Tuning a minibinder against a DUF306 protein

The target is a DUF306 domain-containing protein from Algimonas.

Target sequence: MRNFALAAFASATILSACGGGAPKTQAELLLGEWDQTAPVTITQDGQTVIISEGELEYDEDGTSEGEALMTITTMPAEINAFRIKGNTTYVLAGNALTETLTSGTVTAVGDTAQAIQIAELIQASMMQVPTSSSTIVSLDKDTLVVRENESGAEITYKRD

Starting binder sequence: SNKSRLELMIMQVSLKVILIELEELRDATGSDDDREIIDEMIDEVKEKMEEVKEMLKEKAKEQ

Nothing here has been measured in an experiment; all structures and binding outcomes are computed predictions.

The first change is Glu7Asp. In the binder's first helix, Glu7 rests against target Gln44, near the like charge of target Asp45. Is this variant a weaker or stronger partner than its parent sequence, the starting design?

Result: Weaker, the prediction suggests, so the change is dropped. Asp7 still meets Gln44, and the contacts do not explain the loss.

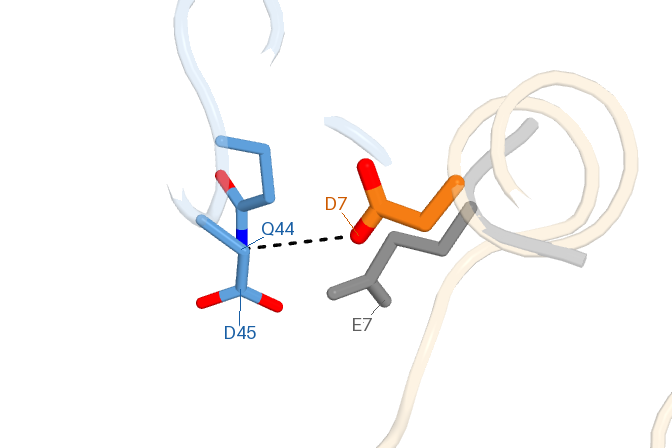
Glu7Asp beside target Gln44 and Asp45, with the old side chain gray, the new one orange and target residues blue. These views use one predicted model apiece and draw its polar contacts as dashes; the text counts only contacts that most of the models share.

Binder Arg5 hydrogen-bonds to the backbone of target Val129, lies against Val129 and Ser132, and bonds through its own backbone to target Glu150. Binder Leu56, in the second helix, also touches Val129. Is binding impaired by Arg5Tyr with Leu56His?

Result: Yes, predicted binding is impaired, and the parent sequence stays. The variant cannot be placed reliably on the target, and neither change can be blamed alone.

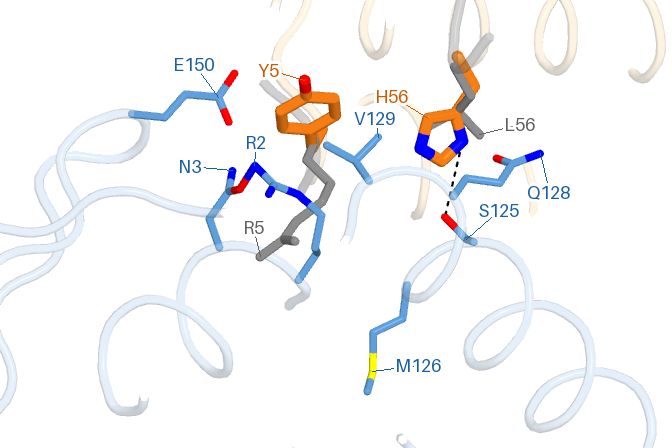
Arg5Tyr and Leu56His, with target residues including Ser125, Gln128, Val129 and Glu150.

Ile20, far along the binder's first helix, touches target Gln114. Does Ile20Phe compromise binding relative to the parent sequence?

Result: No, it is a predicted improvement, and Phe20 is carried forward. The ring reaches Gln117 and Ile118 as well as Gln114, probably covering more of this target helix than isoleucine can.

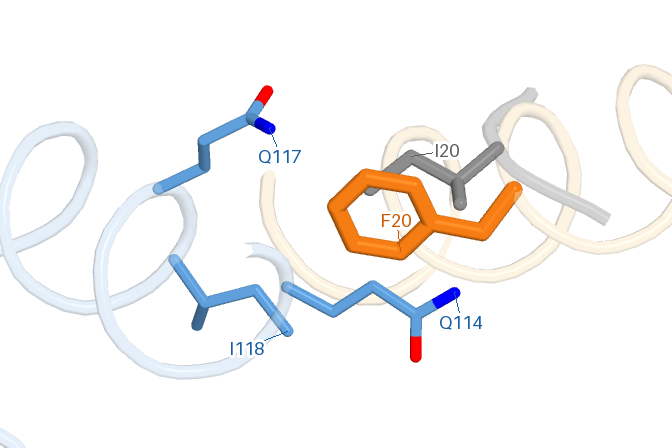
Ile20Phe with target Gln114, Gln117 and Ile118.

Binder Lys16 leans on target Leu121, while binder Met49 has no steady partner on the target. How does Lys16Phe with Met49Asp change binding?

Result: It leaves computed binding about as it is, and neither change is kept. Phe16 touches target Gln117, Ile118 and Leu121, but binder Phe20 loses Gln117 and Ile118, so the rings may simply trade the same surface. Asp49 makes no lasting contact.

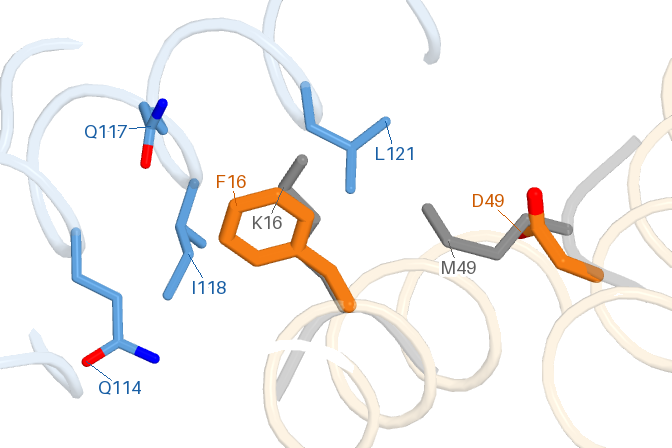
Lys16Phe and Met49Asp with target Gln114, Gln117, Ile118 and Leu121.

In the parent sequence, binder Leu56 only grazes target Ser125, Gln128 and Val129. Is the Leu56Met variant a weaker or stronger partner?

Result: Apparently neither, as modelled, and Leu56 stays. The flexible methionine settles against Ser125 and Val129, but the closer contact brings no evident benefit.

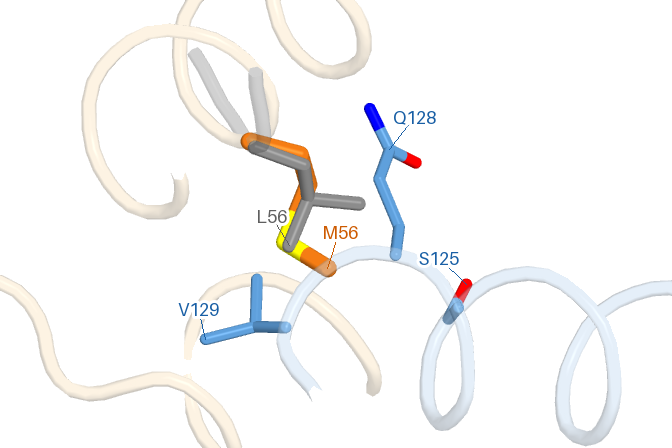
Leu56Met with target Ser125, Gln128 and Val129.

Ile10, in the binder's first helix, sits against Gln47, Val49 and Ile72 on the target's strands. Is binding impaired by Ile10His?

Result: Yes, severely in the prediction, and the change is discarded. His10 hydrogen-bonds to Gln47 but loses Val49 and Ile72, and binder Gln63 loses its bond to the backbone of target Thr131. A polar ring seems a poor substitute for an aliphatic side chain on this hydrophobic patch.

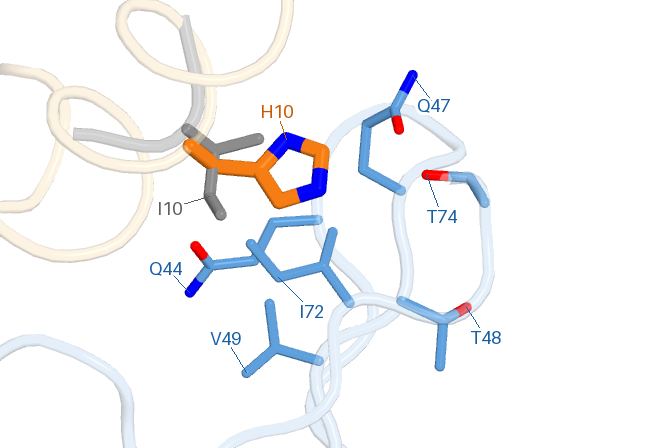
Ile10His with target residues including Gln47, Val49 and Ile72.

Lys59, in the binder's second helix, lies along target Val129 and forms a salt bridge with target Glu150. Does Lys59Gln compromise binding?

Result: Yes, it greatly compromises predicted binding, so Lys59 stays. Gln59 hydrogen-bonds to Glu150 and leaves Val129. A neutral hydrogen bond probably cannot replace the attraction between opposite charges.

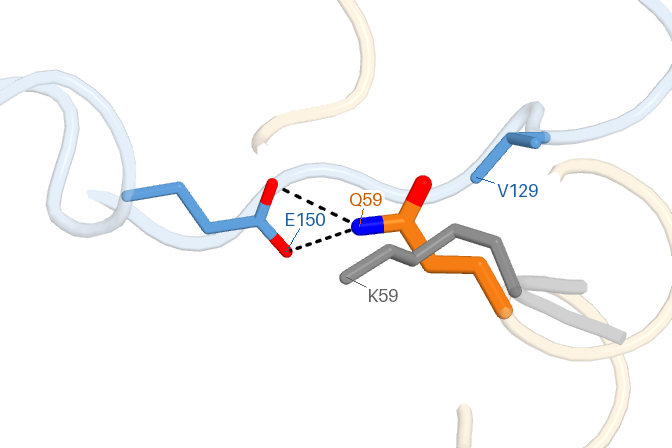
Lys59Gln with target Val129 and Glu150.

The neighboring binder residue, Ala60, just brushes target Gln128 and Val129. What does Ala60Gly do to binding?

Result: It boosts modelled binding, and Gly60 joins the parent sequence. Glycine brushes the same residues and usually makes a helix less stable, so the gain has no clear explanation.

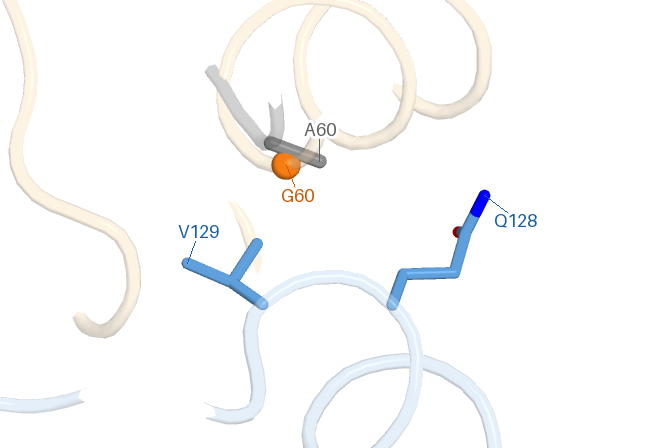
Ala60Gly with target Gln128 and Val129.

Along the binder's first helix, Gln12 touches target Leu121, Ser14 skims target Gln47, and Phe20 covers target Gln114, Gln117 and Ile118. Is a variant with Gln12Leu, Ser14Asn and Phe20Ser a weaker or stronger partner?

Result: Neither, by the computation, and the parent sequence stands. Leu12 keeps Leu121, Asn14 lightly meets target Gln47 and Met75, and Ser20 retains only a faint contact with Gln114. Binder Leu6 gains target Gln44. The other changes may offset the loss of the ring, but their effects cannot be separated.

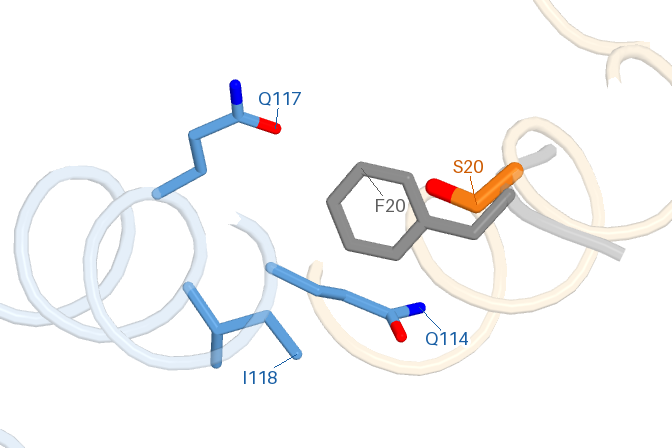
Phe20Ser with target Gln114, Gln117 and Ile118.

Ser4, in the binder's opening loop, hydrogen-bonds to target Gln44 and touches target Glu150. Binder Leu6 rests on target Ile42, and binder Lys57 grazes target Gln128. Is binding impaired by Ser4Lys, Leu6Asn and Lys57His together?

Result: Yes, it is predicted to be badly impaired, and none is kept. No dependable bound arrangement emerges. Crowding at position 4 or lost hydrophobic contact at position 6 could be responsible, though neither is isolated.

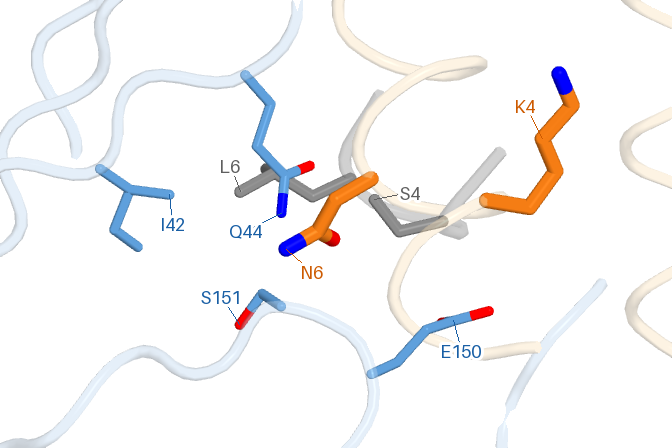
Ser4Lys and Leu6Asn laid onto the parent's pose, with target Ile42, Gln44, Glu150 and Ser151.

Binder Arg5 hydrogen-bonds with target Val129 and Glu150 and lies against target Ser132, while binder Lys53 hardly reaches target Gln128. Does Arg5Lys with Lys53Gln compromise binding?

Result: No, computed binding improves, and both changes are carried forward. Lys5 keeps the bonds to Val129 and Glu150 and now hydrogen-bonds to Ser132, while Gln53 hydrogen-bonds to Gln128. Either new bond may contribute, even as binder Met9 loses touch with target Ile122.

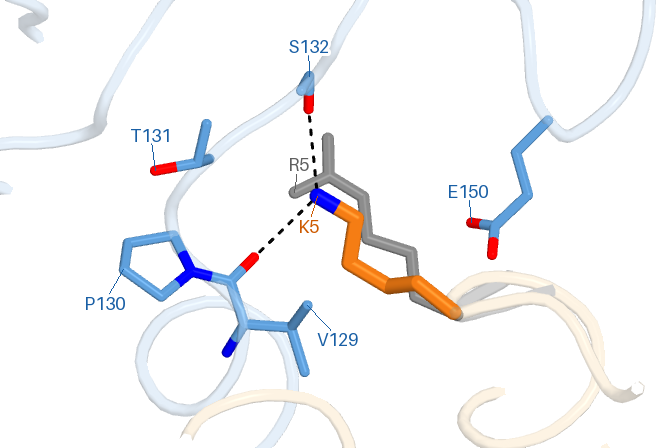
Arg5Lys with target Val129, Pro130, Thr131, Ser132 and Glu150.

Binder Ser4 bonds to target Gln44, binder Phe20 covers the target helix around Ile118, and binder Lys59 pairs with target Glu150. How do Ser4Asn, Phe20Leu and Lys59Glu together change binding?

Result: They sharply erode predicted binding and are dropped. Asn4 keeps serine's contacts, Leu20 reaches only target Gln114, and Glu59 puts a negative charge beside Glu150. Binder Lys5, Gln53 and Gln63 also lose hydrogen bonds. Charge repulsion is a plausible contributor, given Lys59Gln, but may not act alone.

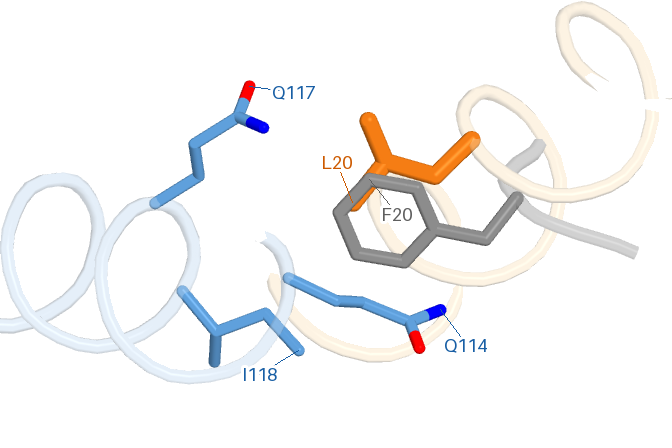
Phe20Leu with target Gln114, Gln117 and Ile118.

Phe20Val alters only the binder residue that spans target Gln114, Gln117 and Ile118. Is this variant a weaker or stronger partner?

Result: Weaker, as modelled, so Phe20 stays. Val20 touches just Gln114, as isoleucine and leucine do. The ring's wider reach appears useful, which suggests that the earlier serine variant has help from its accompanying changes.

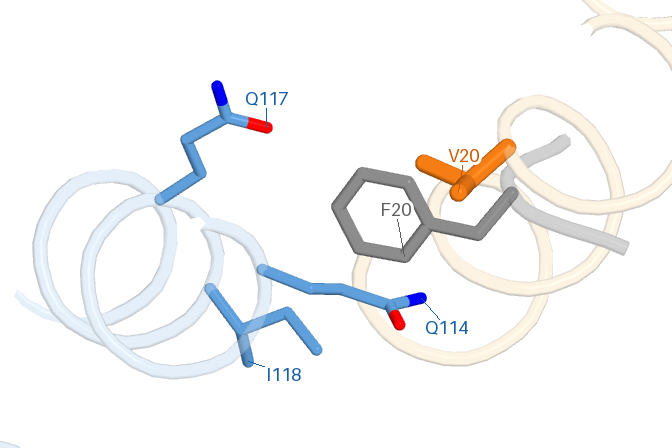
Phe20Val with target Gln114, Gln117 and Ile118.

Binder Ser4 hydrogen-bonds to target Gln44 and touches target Glu150, while binder Met49 now skims target Leu121. Is binding impaired by Ser4Tyr with Met49Ile?

Result: Yes, heavily in the computation, and neither is kept. Tyr4 still touches Glu150 but loses the bond to Gln44, and Ile49 has no steady contact. Binder Glu7 shifts from target Gln44 to Asp45, and binder Gln53 loses its bond to target Gln128, although binder Gln12 gains one to target Ser125. The bulky tyrosine may disturb how the binder sits, but Ile49 could share the blame.

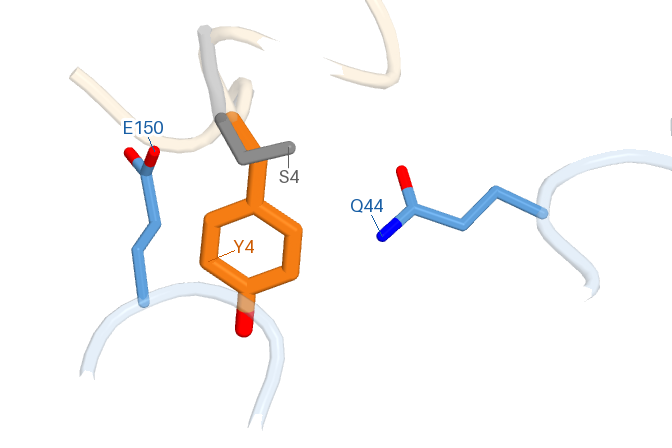
Ser4Tyr with target Gln44 and Glu150.

Binder Leu6 lies against target Ile42 and Gln44, and binder Glu7 also meets Gln44. Does Leu6Gln with Glu7Leu compromise binding?

Result: Yes, expected binding is far poorer, and the parent sequence stays. The variant finds no well-defined position on the target. This echoes the variant containing Leu6Asn and hints that position 6 needs a hydrophobic side chain, although both variants carry other changes.

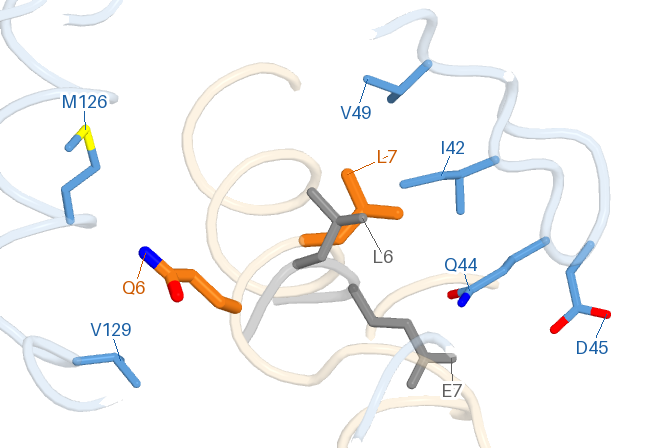
Leu6Gln and Glu7Leu with target residues including Ile42, Gln44 and Asp45.

Gln63, at the binder's C-terminus, touches target Val129 and Thr131 and hydrogen-bonds to the Thr131 backbone. What does Gln63Glu do to binding?

Result: It erodes modelled binding and is not kept. Glu63 still touches Thr131 but loses the hydrogen bond and Val129. A likely reason is that glutamine's amide can donate a hydrogen bond, whereas a carboxylate cannot.

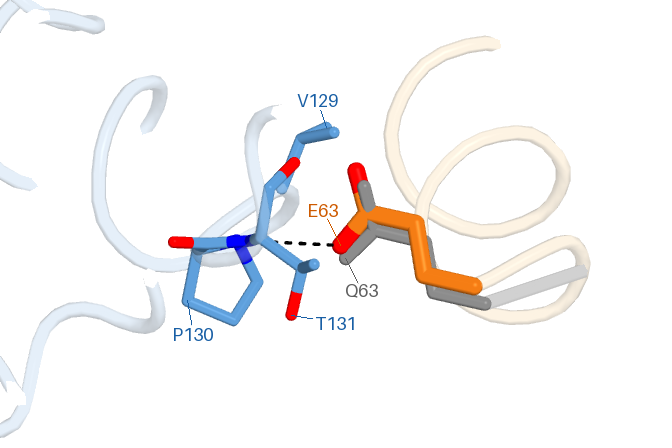
Gln63Glu with target Val129, Pro130 and Thr131.

Gln53, in the binder's second helix, hydrogen-bonds to target Gln128. Is the Gln53Asp variant a weaker or stronger partner?

Result: Apparently neither, in the prediction, so Gln53 remains. Asp53 also bonds to Gln128, whose neutral amide can presumably work with either partner.

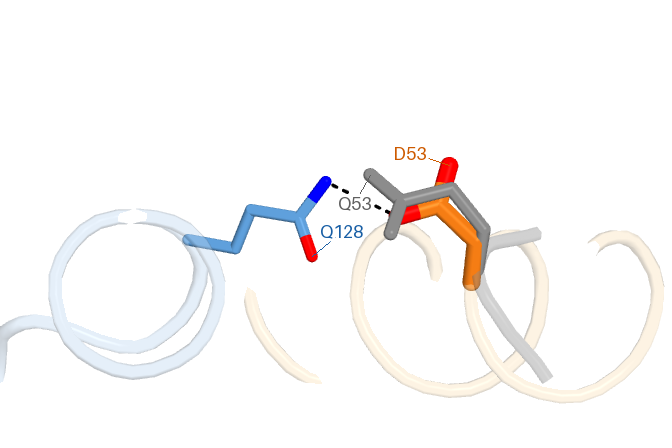
Gln53Asp with target Gln128.

Lys59Tyr replaces the binder lysine that lies along target Val129 and forms the salt bridge to target Glu150. Is binding impaired?

Result: Yes, predicted binding is greatly impaired, and Lys59 stays. Tyr59 keeps Val129 and hydrogen-bonds to Glu150, and binder Met9 regains target Ile122. With both of lysine's partners still engaged, the missing positive charge is the likeliest cause, consistent with the glutamine and glutamate variants.

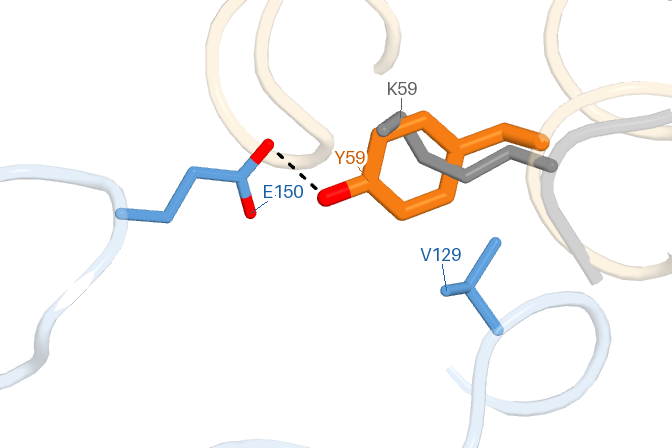
Lys59Tyr with target Val129 and Glu150.

In the binder's first helix, Glu7 touches target Gln44, Met9 meets target Ser125 and Met126, and Ile10 sits on target Gln47, Val49 and Ile72. Do Glu7Gln, Met9Ile and Ile10Leu together compromise binding?

Result: No, they improve computed binding, and all are kept. Gln7 adds a hydrogen bond to target Asp45, and Ile9 adds contact with target Ile122. Leu10 holds the same patch as isoleucine while its backbone bonds to Gln47. Removing a negative charge near Asp45 and refining the hydrophobic fit may both help, but no single change can take the credit.

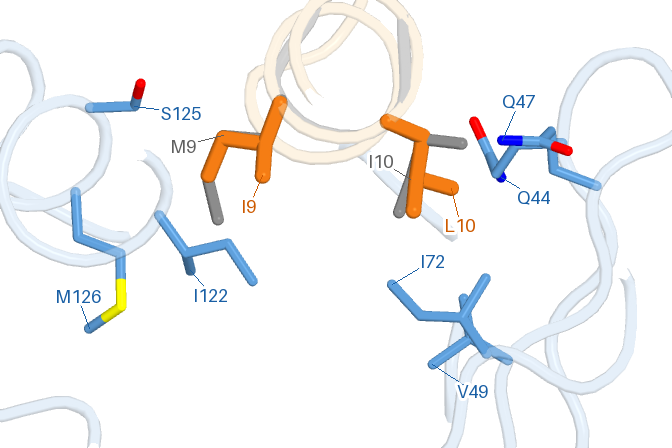
Ile10Leu and Met9Ile with target residues including Gln47, Val49, Ile72, Ile122, Ser125 and Met126.

This variant is the best design overall and is predicted to bind far better than the start. It carries Arg5Lys, Glu7Gln, Met9Ile, Ile10Leu, Ile20Phe, Lys53Gln and Ala60Gly.

Final binder sequence: SNKSKLQLILMQVSLKVILFELEELRDATGSDDDREIIDEMIDEVKEKMEEVQEMLKEKGKEQ

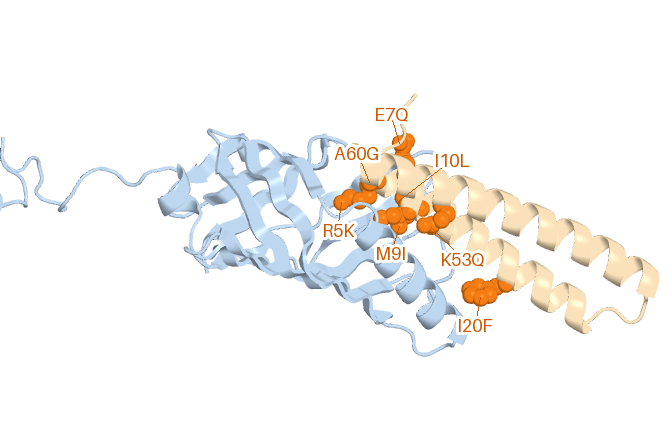
The final complex, with the target pale blue, the binder pale orange and side chains that differ from the start as orange spheres.

Against this target, the predictions favor a binder whose first helix presents a hydrophobic face. Binder Leu6 covers target Ile42, an aliphatic residue at position 10 covers target Val49 and Ile72, and binder Ile9 and Val13 meet the target helix around Ile122. At position 20, phenylalanine reaches target Gln117 and Ile118 and does better than isoleucine or valine.

Around that face, the predictions favor specific polar partners, most clearly a positive charge at binder position 59 for target Glu150 and an amide at position 63 for target Thr131. The best design also pairs binder Ser4, Lys5 and Gln7 with target Gln44, Ser132 and Asp45 respectively, though support for those choices comes from combined changes. Binder position 53 tolerates aspartate, position 56 tolerates methionine, and glycine is favored at 60 for unclear reasons. The changes to avoid in the binder are loss of the charge at 59, histidine at 10, aspartate at 7 and glutamate at 63, and, less certainly, polar residues at 6 and bulky ones at 4.